The target is ribosome hibernation-promoting factor (HPF/YfiA family) from Pseudomonas.

Target sequence: MQIEVTGRKIELTDSIREKASIAFNKLNDHYSGMKASLIFEKEKFRFRALTEYTCDKGGVYIAEAYHEDLYHAIDLACDKLRNQLSSKRTTH

Starting nanobody, numbered sequentially rather than by an antibody scheme: QVQLVESGGGLVQPGGRLRLSCAASGFTDNNIDIQWYRQSPGTERELVAAIYSIGGLTDYGDSVKGRFTISRDNAKTTVYLEMNSLKPEDTATYYCSAHDDDDRYWGRGTQVTVSS

The two are predicted to dock like this:
Amino acid sequence: MQIEVTGRKIELTDSIREKASIAFNKLNDHYSGMKASLIFEKEKFRFRALTEYTCDKGGVYIAEAYHEDLYHAIDLACDKLRNQLSSKRTTH
Amino acid sequence: QVQLVESGGGLVQPGGRLRLSCAASGFTDNNIDIQWYRQSPGTERELVAAIYSIGGLTDYGDSVKGRFTISRDNAKTTVYLEMNSLKPEDTATYYCSAHDDDDRYWGRGTQVTVSS
């Protein structure tokens, strides 16, 4: 699975890239994907995580989350992706 | 066991200064985001300043910007809030806060009183 991470108003670190990779690979374990992307943006007192997940069987899923904690914003966005993916699995 | 302990509060005259400390221990990773909040009786907690695990990145509330400075020691176990040009409206209990996984932790707070 191809993983892309883009930072806006923030310098990406290996730790941020690793956190994103772990989160997307957990999704991939249950929902096979071709590509996952994260746009990670610093705002005042919070972080915005915008994620996109492209499944092997088709479908593109997008989720956005905000959190005051740097890594928790990524987890929340991926949880929203998981909720979307789990609600669609029986209809595809 | 995760712990956050504030210290350095006290009574000071208007225009004075104080330095608050937040000692963090028991976190899974020493490289954590730390926020300072404050609360006066009858009000909601107000986010005052934050220092992020990414070096050099900080934020300040509009009412304290230019007067307060947040910093972290080299070991990243203690975070400081340097408070200058203190005003009576800065009177509050000051709390530090951080997340460890899904859980949010608060210190017990330290009182800052700015009065003549």

Every structure and every change in binding here comes from prediction, not from measurement.

Our first mutant changes the binder's Ser53 to Thr and Asp59 to Ala, both in CDR2. Predicted affinity decreases sharply, and no reliable binding pose emerges. Ser53 only grazes the target, but Asp59 forms a salt bridge with target Lys42, lies against Lys44 and Phe45, and hydrogen-bonds to the Phe45 backbone. Losing that carboxylate is the likelier cause. The starting design remains our reference, the best so far.

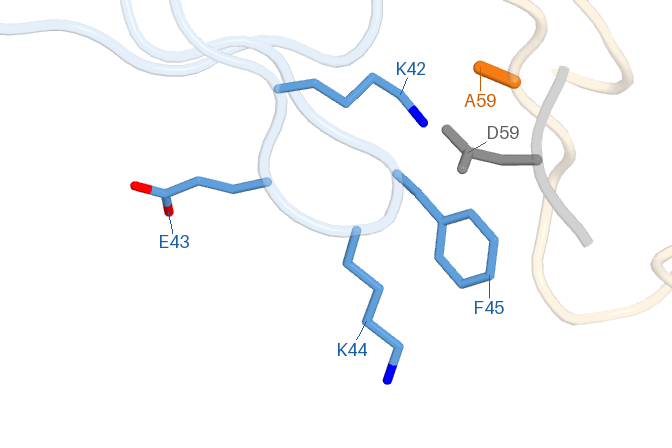
Asp59 to Ala, with the old side chain gray, the new one orange, and target Lys42, Glu43, Lys44 and Phe45 blue. These views use one predicted model apiece and draw its polar contacts as dashes; only those that persist from model to model count as bonds in the text.

Next we take Asp33 to Asn in CDR1 and Asp101 to Asn in CDR3. Predicted affinity increases. Asp33 hydrogen-bonds to the backbone of target Leu70 but sits near another negative charge, target Asp69. Neutral Asn33 instead bonds to Asp69 and the Glu68 backbone, while binder residue 101 keeps its backbone bond to target His72. Relief of repulsion plausibly outweighs some packing lost by the binder's Ile54 and His99, though neither mutation is tested alone. This mutant becomes the reference.

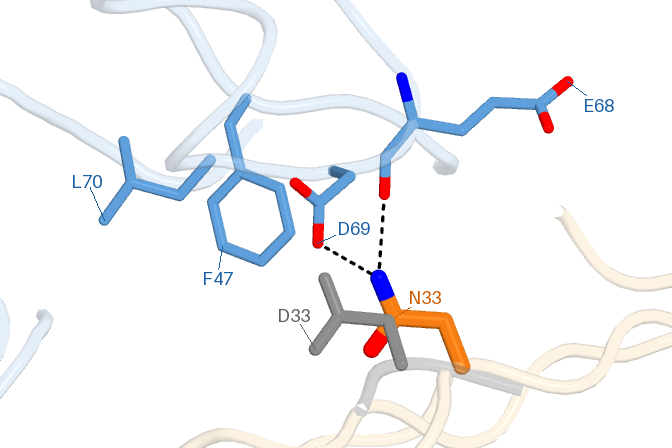
Asp33 to Asn beside target Glu68, Asp69 and Leu70.

With Asn33 to Gly and, in CDR2, Ala50 to Gly, predicted affinity decreases. Gly33 loses the hydrogen bonds we just gained, and Gly50 hardly reaches target Phe45, where the alanine methyl rests. A new contact between binder Gln35 and target Glu68 apparently cannot compensate.

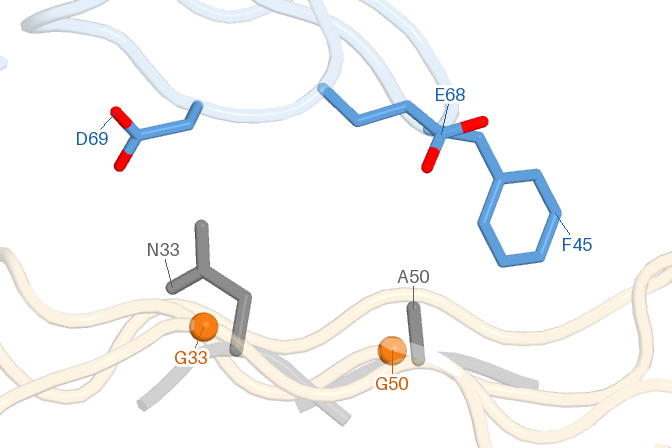
Asn33 to Gly and Ala50 to Gly, with target Phe45, Glu68 and Asp69.

Back on the reference, Ala50 to Ser and Ile54 to Arg bring a large decrease in predicted affinity. Both original CDR2 residues meet hydrophobic target side chains: Ala50 touches Phe45, and Ile54 touches Phe47 and Leu70. A hydroxyl and a charge probably suit these surfaces poorly, though we have no dependable pose to inspect.

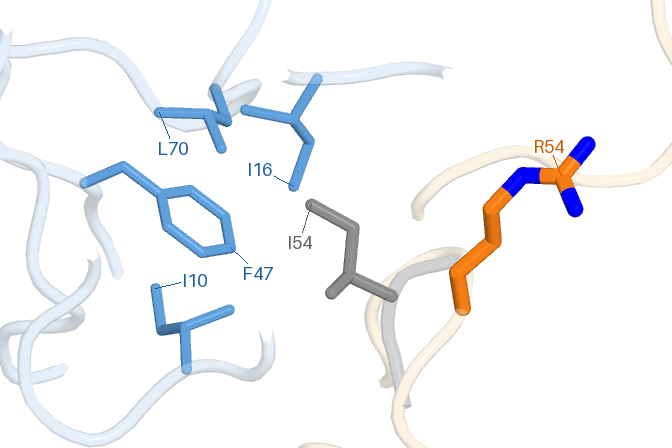
Ile54 to Arg, overlaid on the reference pose near target Ile10, Ile16, Phe47 and Leu70.

Now consider Ile54 to Leu and Leu57 to Tyr, also in CDR2. Predicted affinity decreases. Leu54 keeps target Phe47 but trades Leu70 for Ile10 and Ile16. Tyr57 leaves target Lys42 and Phe47 to touch Ile10 and hydrogen-bond to the Lys9 backbone. The original packing may be worth more, and binder Asp102 now also lies near the like charge of target Asp75.

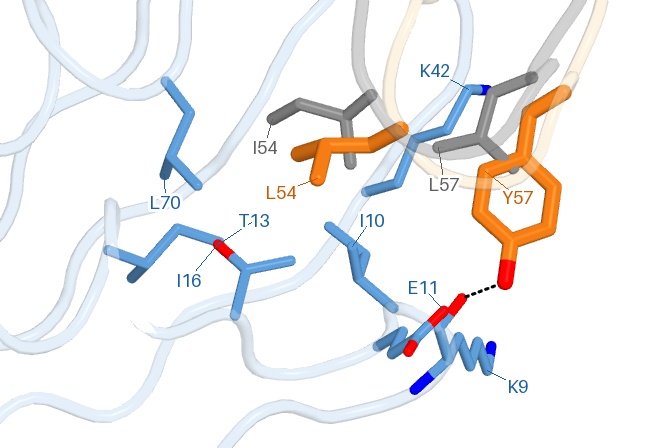
Ile54 to Leu and Leu57 to Tyr among target Lys9, Ile10, Ile16, Lys42 and Leu70.

When we change Tyr52 to Trp and Asp59 to Met, predicted affinity decreases steeply, and the binder cannot be placed with confidence. Tyr52, in CDR2, nestles against target Lys42, Phe45 and Phe47. Tryptophan may fit that space badly, and methionine cannot replace the salt bridge to Lys42.

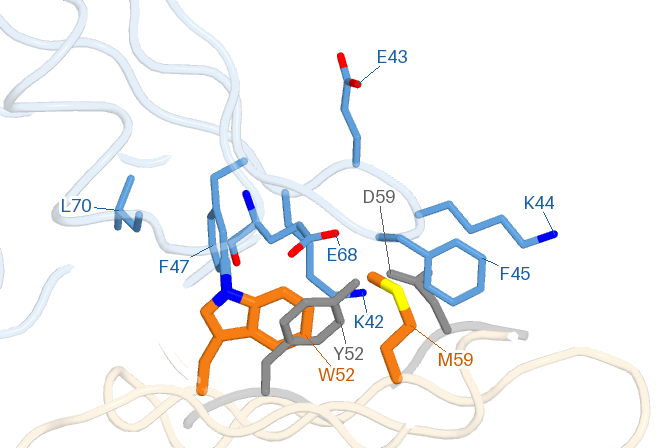
Tyr52 to Trp and Asp59 to Met, with target Lys42, Lys44, Phe45 and Phe47.

Gln35 to Tyr, in CDR1, comes paired with Ala50 to Tyr. Predicted affinity decreases greatly. In the reference, Gln35 just brushes target Glu68, and little Ala50 already reaches target Phe45. The mutant has no trustworthy pose, but two added rings could well crowd the interface.

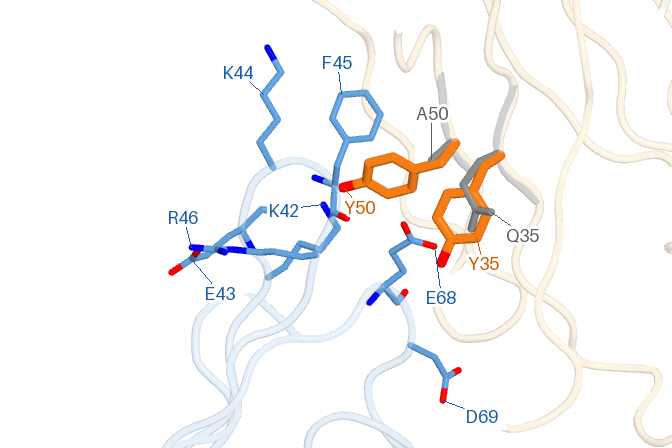
Gln35 to Tyr and Ala50 to Tyr, laid onto the reference pose by target Phe45 and Glu68.

For Tyr52 to Asp with Asp59 to Trp, the decrease in predicted affinity is again large, with no convincing complex. We remove the ring that lies against the target's Phe45 and Phe47, and put bulk where an acid meets its Lys42. The new acid at binder position 52 seems to be no substitute.

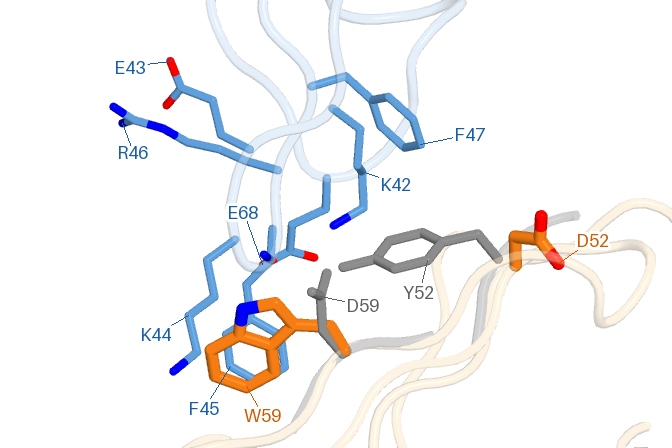
Tyr52 to Asp and Asp59 to Trp, superimposed on the reference pose near target Lys42, Phe45 and Phe47.

Turning to CDR3, we change Asp102 to Glu and Arg104 to Ser, and predicted affinity decreases. Asp102 only skims target His72, and Glu102 finds no stable partner. Serine gives up the arginine's salt bridge to target Glu68, probably the greater cost. Binder His99 also loses touch with target His67.

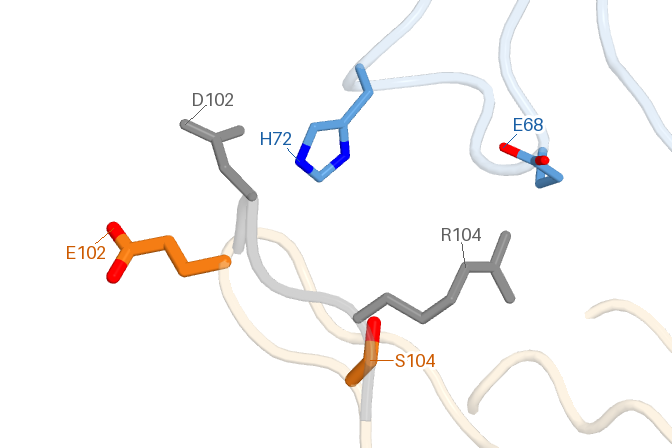
Asp102 to Glu and Arg104 to Ser, with target Glu68 and His72.

Changing Tyr52 to Val and Asp59 to Ile decreases predicted affinity severely and leaves the pose uncertain. Both newcomers are branched and hydrophobic. Valine presumably covers less of the target's phenylalanines than tyrosine does, while isoleucine offers no charge to its Lys42.

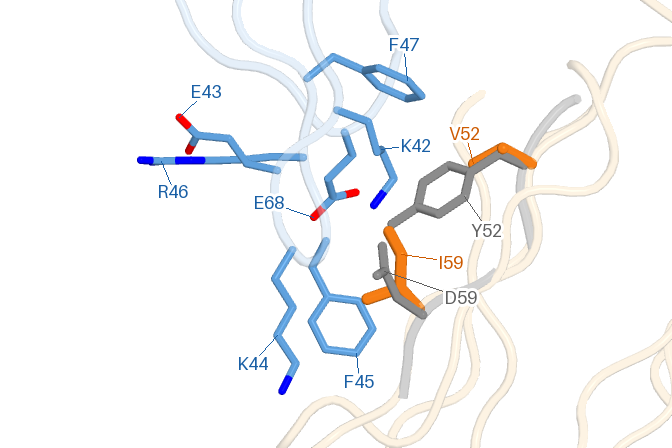
Tyr52 to Val and Asp59 to Ile, placed on the reference pose beside target Lys42, Phe45 and Phe47.

Leu57 to Tyr returns, now with Arg104 to Gln. Here predicted affinity decreases. Tyr57 again swaps target Lys42 and Phe47 for Ile10 and the Lys9 backbone, and neutral Gln104 retains only a glancing contact with target Glu68. Either change could be responsible, despite a new hydrogen bond from binder Tyr52 to the target's Phe45 backbone.

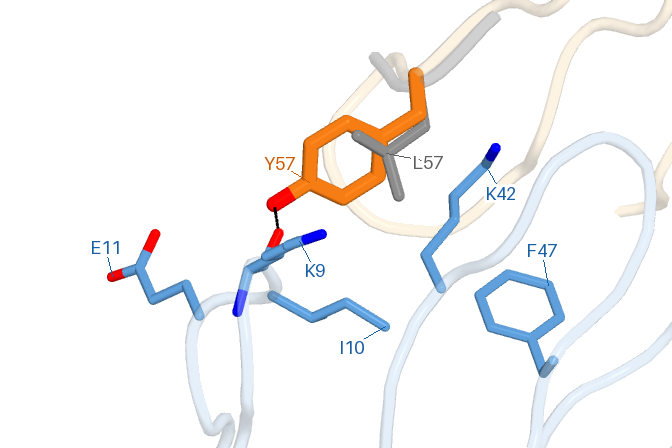
Leu57 to Tyr among target Lys9, Ile10, Lys42 and Phe47.

Take Leu57 to Ile together with Asp59 to Ser. We see a large decrease in predicted affinity, and no reliable pose. Isoleucine preserves the hydrophobic character facing target Phe47, albeit in another shape. Serine can hydrogen-bond but is short and neutral, so the missing salt bridge to target Lys42 is again a suspect.

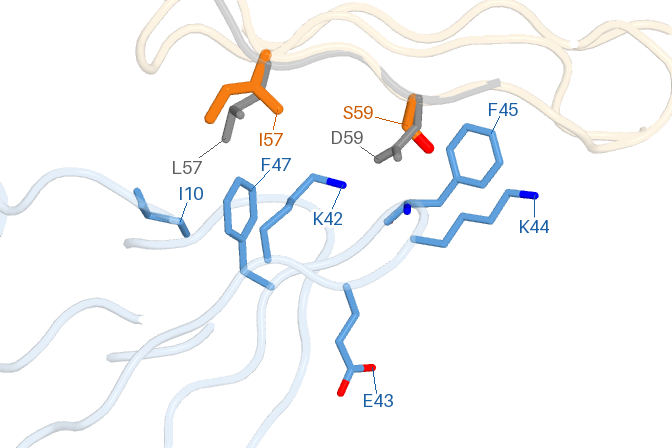
Leu57 to Ile and Asp59 to Ser, overlaid on the reference pose with target Ile10, Lys42, Phe45 and Phe47.

What about Asp59 to Glu with His99 to Lys, in CDR3? Predicted affinity decreases sharply, and the complex is poorly defined. Glutamate keeps the charge, but its extra carbon may prevent it from meeting target Lys42 and the Phe45 backbone together. Lysine also replaces a ring resting on target His67, so we cannot separate the causes.

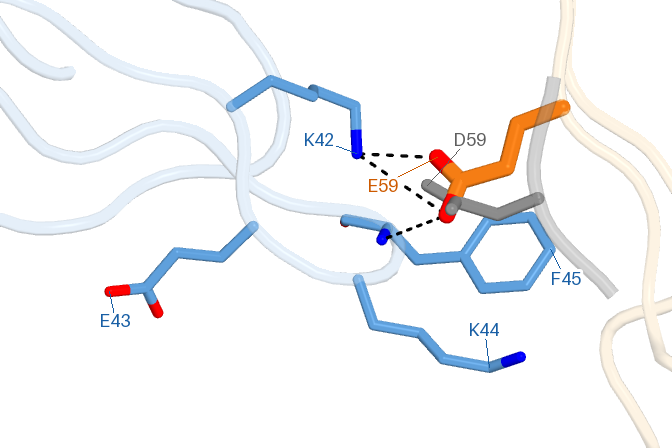
Asp59 to Glu beside target Lys42, Glu43, Lys44 and Phe45.

With Leu57 to Ala and Asp59 to Gly, predicted affinity decreases heavily. Both reference side chains contact target Lys42, and between them they also reach its Lys44, Phe45 and Phe47. Trimming both likely removes much of CDR2's hold, consistent with the lack of a credible pose.

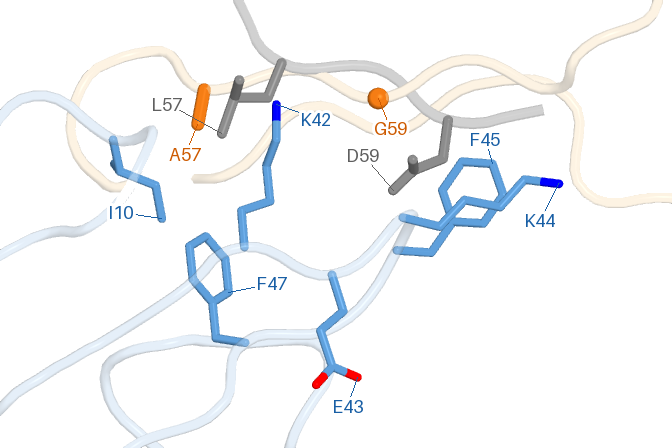
Leu57 to Ala and Asp59 to Gly, with target Lys42, Lys44, Phe45 and Phe47.

Another mutant combines Tyr52 to Met with Asp59 to Trp, and the decrease in predicted affinity is large. Methionine should suit the target's phenylalanines better than the aspartate we saw earlier, yet the pose is still unresolved. The shared Trp59, or the loss of the binder's tyrosine ring, could explain both results.

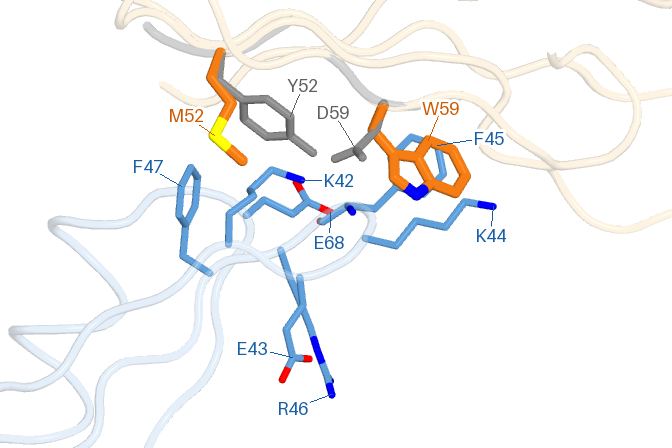
Tyr52 to Met and Asp59 to Trp, laid onto the reference pose near target Lys42, Phe45 and Phe47.

Now we change Asp29 to Phe, in CDR1, and His99 to Leu. Predicted affinity increases. Binder position 29 has no lasting target contact before or after, while residue 99 shifts from target His67 to Glu68. Binder Ile54 gains target Tyr71, and binder Asn101 loses its backbone bond to target His72. Leucine may pack well along the glutamate's carbon chain, but the contacts do not clearly explain the gain. Both mutations enter the reference.

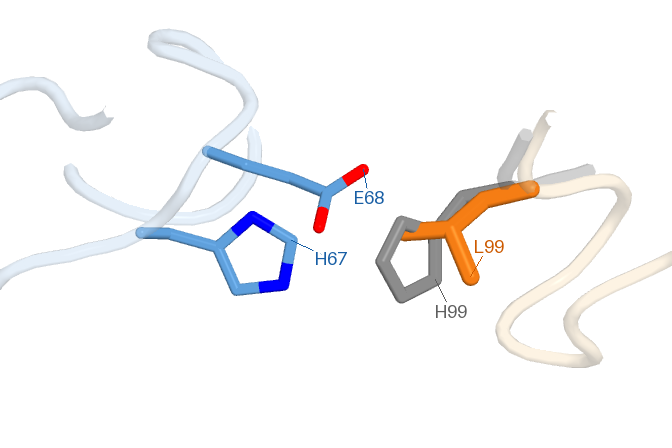
His99 to Leu beside target His67 and Glu68.

On this new reference, Tyr52 to Pro and Asp59 to Glu decrease predicted affinity steeply, leaving no dependable pose. Proline removes the aromatic ring lying against target Lys42 and Phe47 and may distort CDR2. The longer acid may again fit poorly.

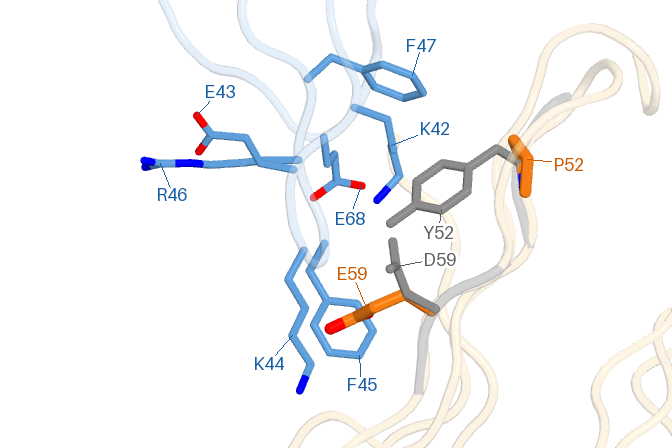
Tyr52 to Pro and Asp59 to Glu, superimposed on the reference pose by target Lys42, Phe45 and Phe47.

With Tyr52 to Phe and Arg104 to Lys, predicted affinity decreases greatly. Yet Phe52 keeps target Lys42 and Phe47 and adds Phe45, and Lys104 still forms a salt bridge with target Glu68. The hydroxyl or the guanidinium group may matter, but these contacts do not account for so large a loss.

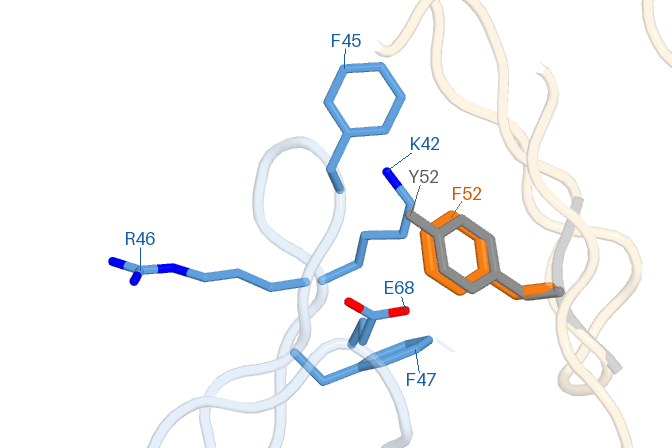
Tyr52 to Phe among target Lys42, Phe45, Phe47 and Glu68.

The best design therefore carries Asp29 to Phe, Asp33 to Asn, His99 to Leu and Asp101 to Asn. Its predicted affinity is far above that of the start, and its modelled interface is moderately confident.

Final sequence: QVQLVESGGGLVQPGGRLRLSCAASGFTFNNINIQWYRQSPGTERELVAAIYSIGGLTDYGDSVKGRFTISRDNAKTTVYLEMNSLKPEDTATYYCSALDNDDRYWGRGTQVTVSS

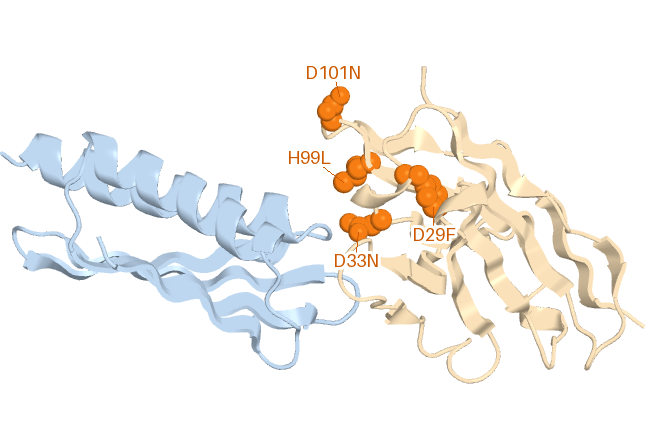
The whole final complex, with the target pale blue, the binder pale orange and the mutated side chains as orange spheres.

So what does this target want? Around its Lys42, Lys44, Phe45 and Phe47, the predictions favor acids combined with close packing. Binder Asp59 pairs with Lys42, and framework Asp62 with Lys44. Every mutant lacking Asp59 fares far worse, even with glutamate, although each carries a second mutation. For packing, the favored binder residues are a small Ala50, an aromatic Tyr52, and aliphatic Ile54 and Leu57, alongside the untested framework Leu47.

Around the target's acidic Glu68 and Asp69, the predictions favor a neutral hydrogen-bonding Asn33, a positive Arg104 and a hydrophobic Leu99 on the binder, with Gln35 adding a hydrogen bond. The binder's Asn101 and Phe29 arrive with Asn33 and Leu99 respectively, so they may share the credit. The same predictions argue against placing an acid beside target Asp69, against stripping or crowding the packing around its phenylalanines, and against assuming that a chemically similar replacement is harmless.